# Editing a minibinder against a DUF3127 protein

The target, a DUF3127 domain-containing protein from Bacteroidota: MAFELTGKLIVKEDTVKISDRFQKREFVIDVPNEKNPEWNDTIKFQITQDRVDLIEPFNIGEDVKVAFNIRGKKWERDGRVNYFTNLEAWKIDKAGGGAGNAPSGAPMPDQLEELPPEEGGDDFPF

The starting minibinder, 87 residues long: SKFEIRRLIKQIDRALEGMKEDATTYVGTLRSNILEPFGGDDEDDQRMAVEMLQLILEAVEEARSQGKTIEAAVEAAYARAQRRANQ

A model of the two together, with the target as the first chain:
Amino acid sequence: MAFELTGKLIVKEDTVKISDRFQKREFVIDVPNEKNPEWNDTIKFQITQDRVDLIEPFNIGEDVKVAFNIRGKKWERDGRVNYFTNLEAWKIDKAGGGAGNAPSGAPMPDQLEELPPEEGGDDFPF
Amino acid sequence: SKFEIRRLIKQIDRALEGMKEDATTYVGTLRSNILEPFGGDDEDDQRMAVEMLQLILEAVEEARSQGKTIEAAVEAAYARAQRRANQ
């Protein structure tokens, strides 16, 4: 399931190569609680492979909107249990001047009315 | 040992050759998760890392040879390891 969070970029780590075939980059956003600023959440994300450059255009202190997936895995052996949780960012946008949570008025495409029908094209597998 | 960990990292990369990018990313995240807590100087942690990396290598080879998704192969390898540990 895709998730989204908006917050202030406070940490940009360098890209780390874990192996010849895998690299990652971590960053942290600060997500304030509007009613109680003492309840801020500092949320770490990772971006992997070719996506590591997604955070590059953003500066510390900017508000960003992060789209991410949550991945998790349990490992258990000899009474040792580890739960791995990764927030894997796949899209990063500047949070508009309307502050986070402001819904953008994206035009709602009422229908796909626009394309002239192709001869014989009926199923749109999508 | 750290030498064995480095060897397994390279073996896993070789086993991933020709596989889809999604599989490489999935395996890379699992390796990163293992190395973060277990890749230091503690011998017990290093032994744990070796065992988990060996399971990952097994899964990659199974996915390649049997046409399974990497996720299915990892679940199967983990289930086999759990059964061995409970004996």
């Amino acid at each position: 399931m895709a998730f989204e969070l908006t917050g202030k970029l406070i940490v940009k780590e360098d890209t780390v190569k874990i192996s010849d075939r895998f690299q990652k980059r971590e960053f942290v956003i600060d997500v304030p609680n509007e009613k109680n600023p003492e309840w801020n959440d500092t949320i770490k994300f990772q971006i992997t492979q070719d996506r590591v450059d997604l955070i590059e255009p953003f500066n510390i202190g900017e508000d960003v909107k992060v789209a991410f997936n949550i991945r998790g895995k349990k490992w258990e052996r000899d009474g040792r249990v580890n739960y791995f949780t990764n927030l894997e960012a796949w899209k990063i946008d500047k949070a508009g001047g309307g502050a986070g949570n402001a819904p953008s008025g994206a035009p709602m495409p009422d229908q796909l009315e626009e394309l002239p029908p192709e001869e014989g094209g009926d199923d749109f597998p999508f | 040992s750290k030498f064995e960990i480095r060897r397994l990292i390279k073996q896993i990369d070789r086993a991933l050759e020709g596989m889809k990018e999604d599989a490489t990313t999935y395996v890379g995240t699992l390796r990163s998760n293992i190395l973060e807590p277990f890749g230091g100087d503690d011998e017990d942690d290093q032994r744990m890392a070796v065992e988990m990396l060996q399971l990952i290598l097994e899964a990659v080879e199974e996915a390649r040879s049997q046409g399974k998704t990497i996720e299915a192969a990892v679940e199967a390898a983990y289930a086999r390891a759990q059964r061995r540990a409970n004996q």

The site lies mostly on the target's strands. At one end, S19 and the D20–R21 loop meet binder helix 1. Helix 2 crosses the middle, near target F22, K24 and F84, while helices 3 and 4 gather around target K73, W75 and R77.

None of these binders has been made or assayed, so every structure and outcome is computed. Each candidate is compared with the baseline, the best design so far, and its edits are kept only if it becomes the new baseline.

## The S19 region and the central strands

What follows from D to N at position 13, together with E to K at position 51?

Prediction: Computed binding goes down sharply, and the binder cannot be placed reliably. In the baseline, D13 hydrogen-bonds to target S19 and the backbone of D20 and R21, while binder E51 forms a salt bridge with target R77. Asparagine removes a charge and lysine reverses one, so either could be responsible.

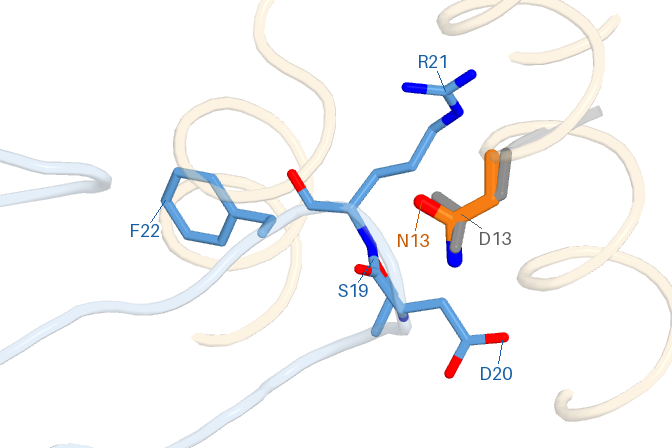
D to N at position 13, laid onto the baseline pose, with the old side chain gray, the new one orange and target S19 to F22 blue. Throughout, dashed lines are the polar contacts of just the one model drawn; the text goes by what most predictions agree on, which may be fewer bonds.

What does P to V at position 37 do?

Prediction: The modelled interface improves, making this the new baseline. Both residues rest against target F84. Valine keeps that hydrophobic contact and restores a backbone NH, which may steady helix 2.

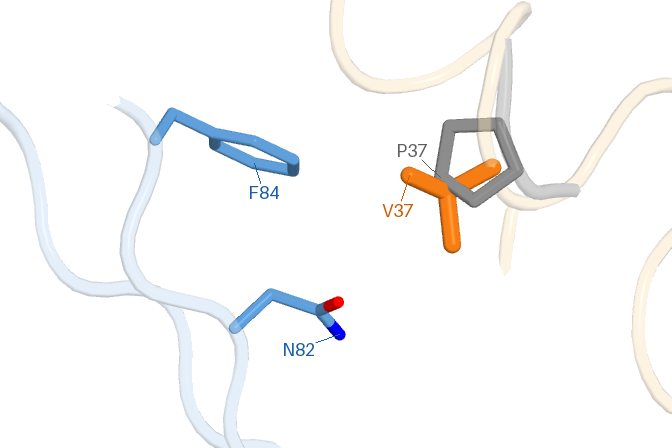
P to V at position 37, overlaid near target N82 and F84.

How does G to V at position 28 fare?

Prediction: The modelled interface deteriorates severely, leaving no trustworthy pose. This helix 2 glycine only grazes target F22, but a branched side chain may lack room there.

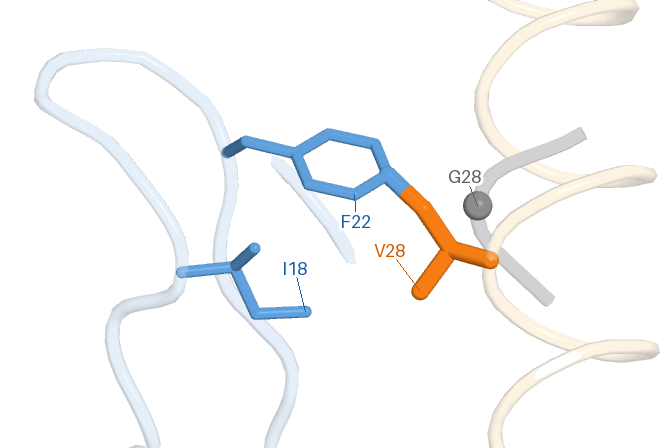
G to V at position 28, beside target I18 and F22.

What about E to D at position 36, with I to V at position 70?

Prediction: Computed binding holds about level. Binder E36 sits near the like charge of target E26, whereas aspartate forms a salt bridge with target K24, to no evident benefit. Neither residue at position 70, in helix 4, keeps a target contact.

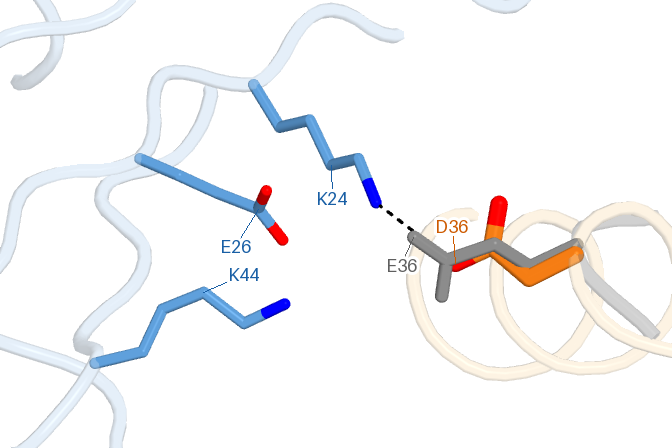
E to D at position 36, with target K24, E26 and K44.

## The target's tail and the W75 strand

Does K to S at position 20 matter?

Prediction: The modelled interface is essentially unchanged. This binder loop gives up a faint contact with target D123 and F124, while binder T29 gains a hydrogen bond to target E88.

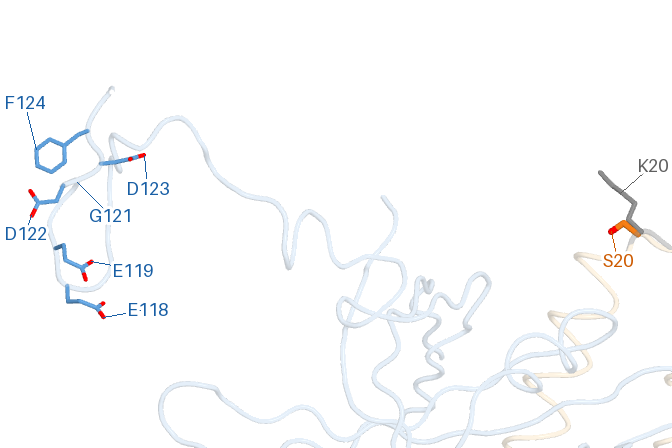
K to S at position 20, near target D123 and F124.

And R to V at position 64?

Prediction: Computed binding stays about the same. The helix 3 arginine lies against target F126 and valine does not, suggesting that this tail contact contributes little.

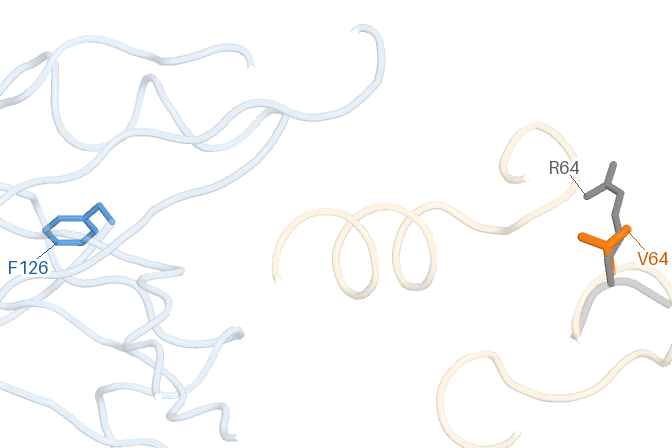
R to V at position 64, with target F126.

What comes of Y to Q at position 78?

Prediction: Computed binding goes up, and the edit joins the baseline. The helix 4 tyrosine touches target W75 and E76 and hydrogen-bonds to the E76 backbone. Glutamine stays against W75 and bonds to target K73 instead, so a slimmer polar group may fit this strand better. Elsewhere, binder I34 reaches target F84, and binder D45 loses its salt bridge with target R80.

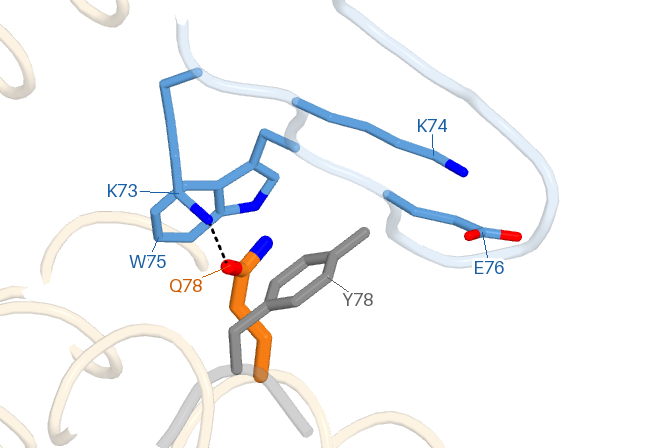
Y to Q at position 78, along target K73 to E76.

## Around F22 and the binder's loops

How does G to A at position 28 turn out?

Prediction: Computed binding goes down steeply, with no dependable placement. Even a methyl group is costly, as valine is, which suggests that helix 2 passes too close to target F22 for a side chain.

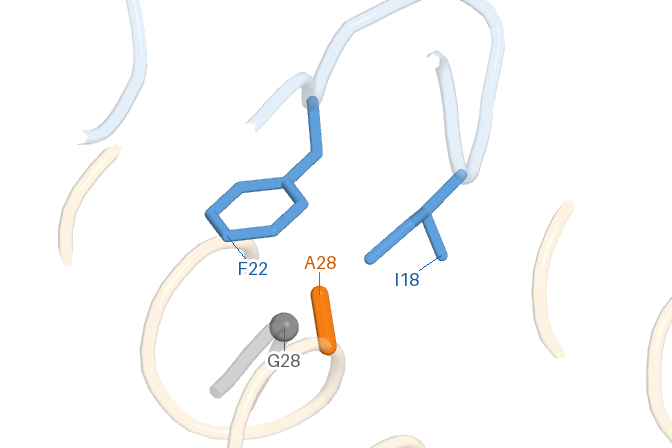
G to A at position 28, beside target I18 and F22.

What if K to S at position 20 accompanies T to S at position 69?

Prediction: Little changes in the modelled interface. Neither loop position holds a lasting target contact, before or after.

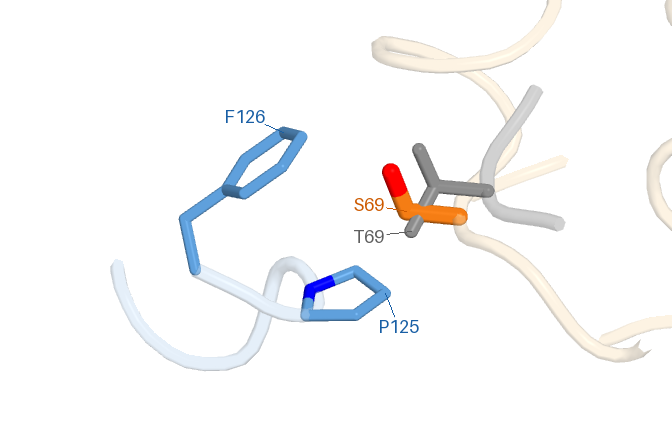
T to S at position 69, with target P125 and F126.

What does T to S at position 69 do alone?

Prediction: Computed binding is again about level. The loop residue loses a methyl group and still has no stable target partner, although binder D45 regains its salt bridge with target R80.

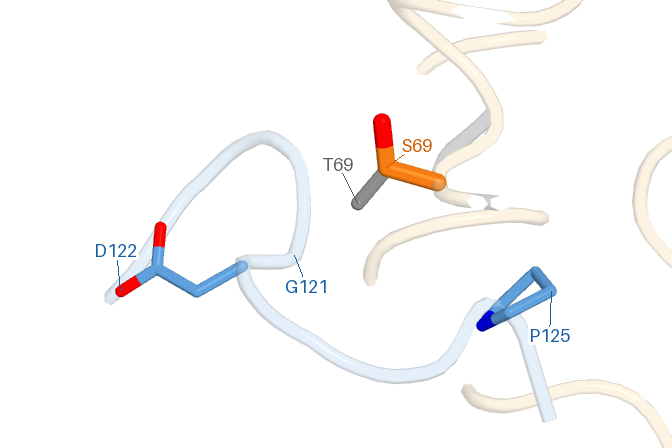
T to S at position 69, with target G121, D122 and P125.

What happens with D to G at position 13?

Prediction: The modelled interface deteriorates greatly, and the pose becomes uncertain. Glycine removes the carboxylate that bonds to the target's S19–R21 stretch. Together with the earlier asparagine candidate, this suggests that aspartate anchors helix 1, despite the like charge of target D20.

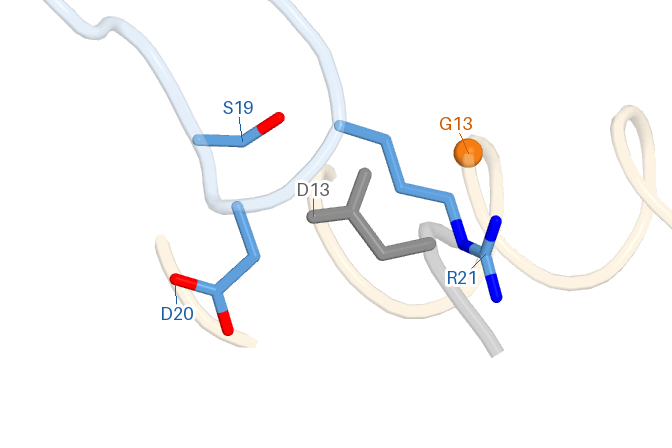
D to G at position 13, laid onto the baseline pose by target S19, D20 and R21.

## Along helix 2

How does L to M at position 30 compare?

Prediction: Computed binding goes down. Leucine touches target W75 and F84, while the longer methionine touches K73 and W75, and binder V37 replaces I34 against F84. Methionine's flexibility may carry a cost, but the contacts do not settle the cause.

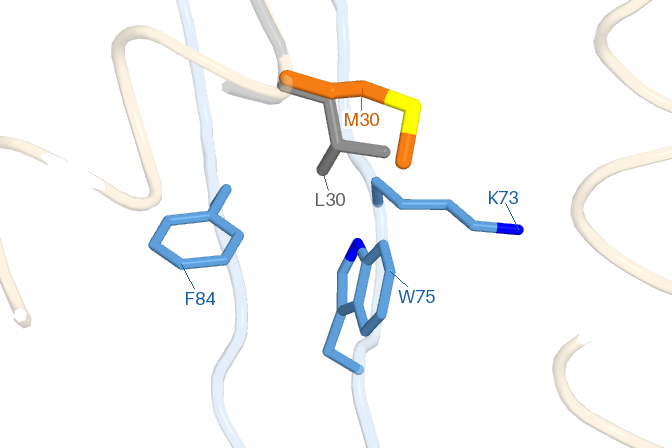
L to M at position 30, among target K73, W75 and F84.

What is the effect of R to P at position 31?

Prediction: Computed binding goes far down, and no credible pose emerges. Arginine hydrogen-bonds to target S19. Proline cannot supply that bond and probably distorts the helix too.

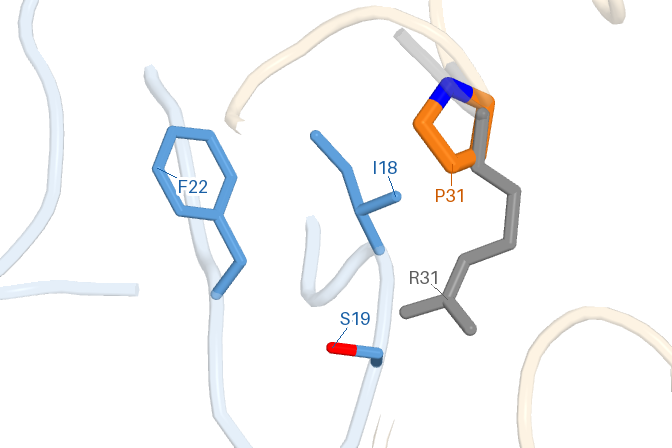
R to P at position 31, near target I18, S19 and F22.

What about E to D at position 36 by itself?

Prediction: The modelled interface is about as good as before. Aspartate gains a salt bridge with target K24 but remains near target E26, whose repulsion may limit the benefit.

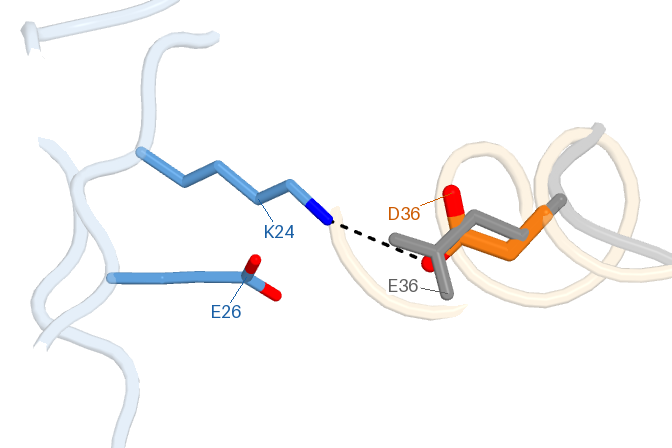
E to D at position 36, with target K24 and E26.

Where does L to W at position 35 lead?

Prediction: The modelled interface deteriorates. Leucine brushes target I18, whereas tryptophan finds no lasting partner, and binder F38 loses contact with target N82. The bulky ring may disturb how the helix sits.

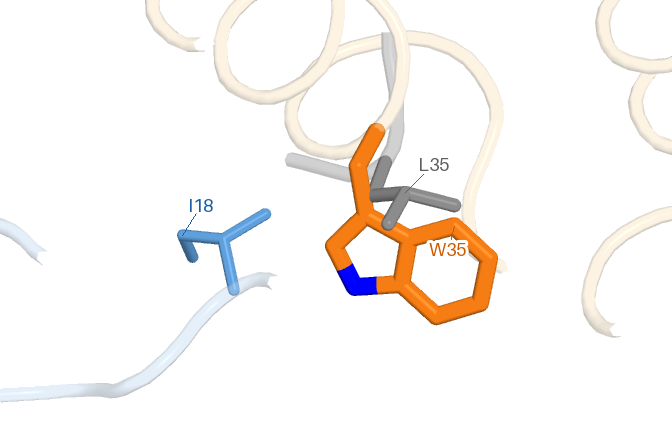
L to W at position 35, near target I18.

What results from T to I at position 25, L to Q at position 30 and K to M at position 68?

Prediction: Computed binding goes up, and all three enter the baseline. Where threonine only skims target F22, T48 and Q49, isoleucine settles against Q49. Glutamine trades target F84 for K73, as methionine does at position 30, but also hydrogen-bonds to target W75, which may set it apart. Loop position 68 has no steady target contact either way.

Nearby, binder S32 gains contact with target I18, binder I34 moves from target F84 to W75, and binder V37 meets F84. No single edit can take the credit.

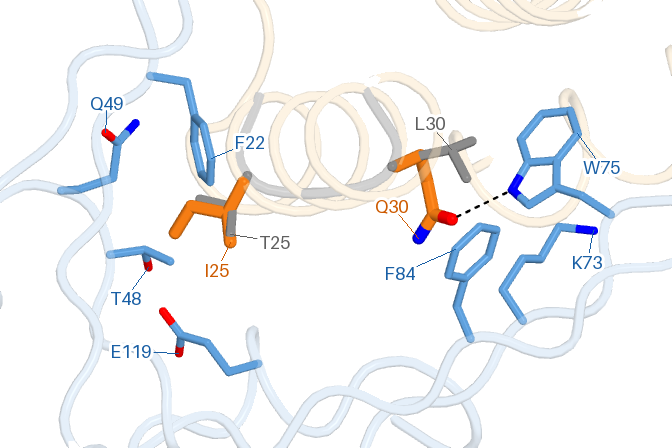
L to Q at position 30 and T to I at position 25, with target Q49, K73, W75 and F84.

## The rim, K73 and R77

How does K to S at position 20 behave on this baseline?

Prediction: Computed binding hardly moves. Neither residue engages the target steadily, so the loop's positive charge appears dispensable.

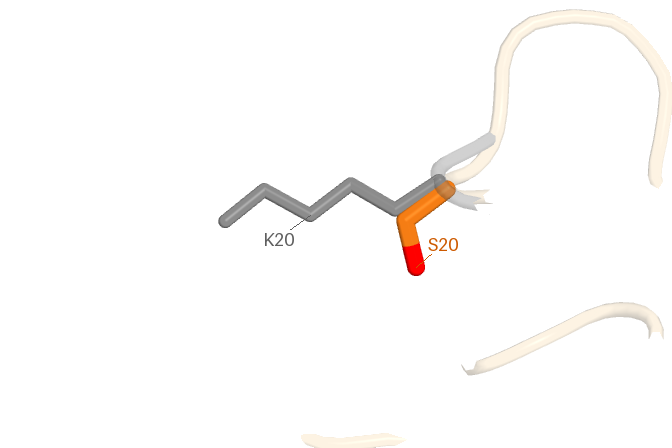
K to S at position 20, with no target residue close enough to draw.

What do Y to F at position 26 and M to Q at position 48 bring?

Prediction: The modelled interface improves, and the baseline takes both. Phenylalanine, lacking tyrosine's hydroxyl, turns a glancing contact with target K73 into packing. In helix 3, methionine lies against target R77 and R80, while glutamine keeps the R80 contact and hydrogen-bonds to R77, a natural partner for its amide oxygen.

Binder Q78 also gains bonds to the backbone of target K74 and E76, while binder I34 leaves target W75 and binder F38 and D45 lose target R80. Either edit, or both, could drive the gain.

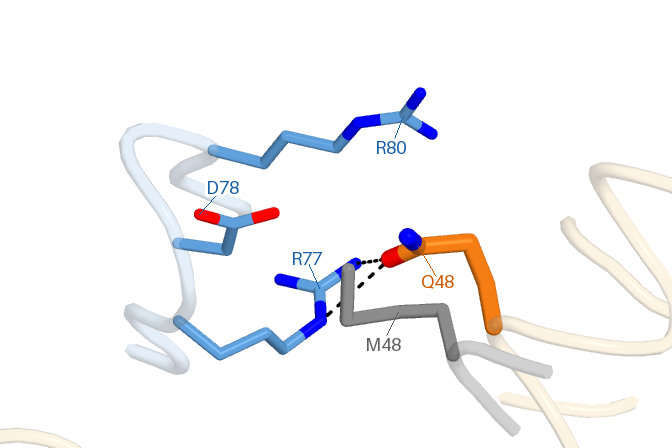
M to Q at position 48, with target R77, D78 and R80.

Does Q to A at position 82 make a difference?

Prediction: Computed binding remains much the same. Shortening this helix 4 residue removes only marginal contacts with target R77 and D78, and binder E51 comes to rest against R77.

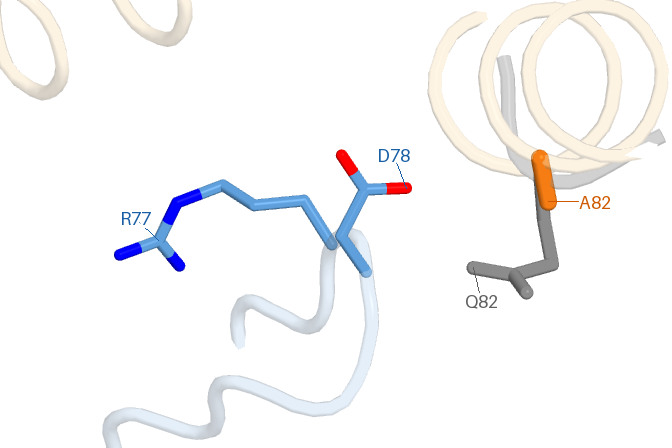
Q to A at position 82, near target R77 and D78.

## The whole interface

The best design is the baseline reached with the edits at positions 26 and 48. It carries I25, F26, Q30, V37, Q48, M68 and Q78, and its computed binding is far above that of the start.

Its sequence: SKFEIRRLIKQIDRALEGMKEDATIFVGTQRSNILEVFGGDDEDDQRQAVEMLQLILEAVEEARSQGMTIEAAVEAAQARAQRRANQ

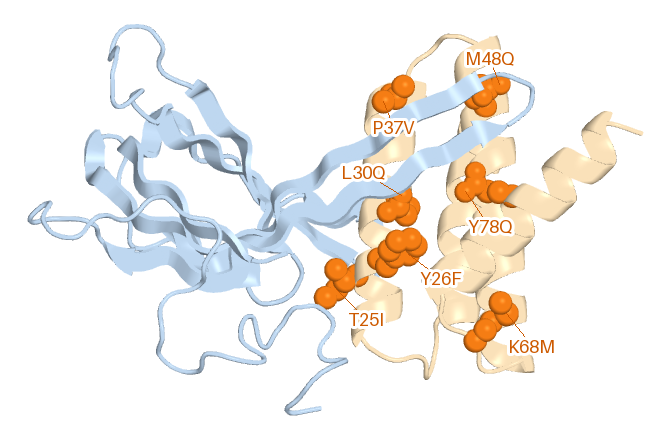
The final complex, with the target pale blue, the binder pale orange and side chains that differ from the start as orange spheres.

At the target's S19–R21 stretch, the predictions favor hydrogen bonds from binder D13 and R31. Across the strands, they favor an undistorted helix 2, with glycine at position 28 beside target F22 and valine at position 37 against target F84. Binder T29, S32 and N33 add hydrogen bonds there, though no candidate tests them.

Around target K73, W75 and R77, the favored design combines hydrophobic packing from binder F26, M52 and L55 with hydrogen-bonding glutamines at positions 30, 48 and 78. Of these, only Q78 is shown to help on its own.

Edits at positions 20, 36, 64, 69 and 82 make little computed difference. The predictions argue against removing the aspartate at 13, adding a side chain at 28, or placing methionine at 30, proline at 31 or tryptophan at 35.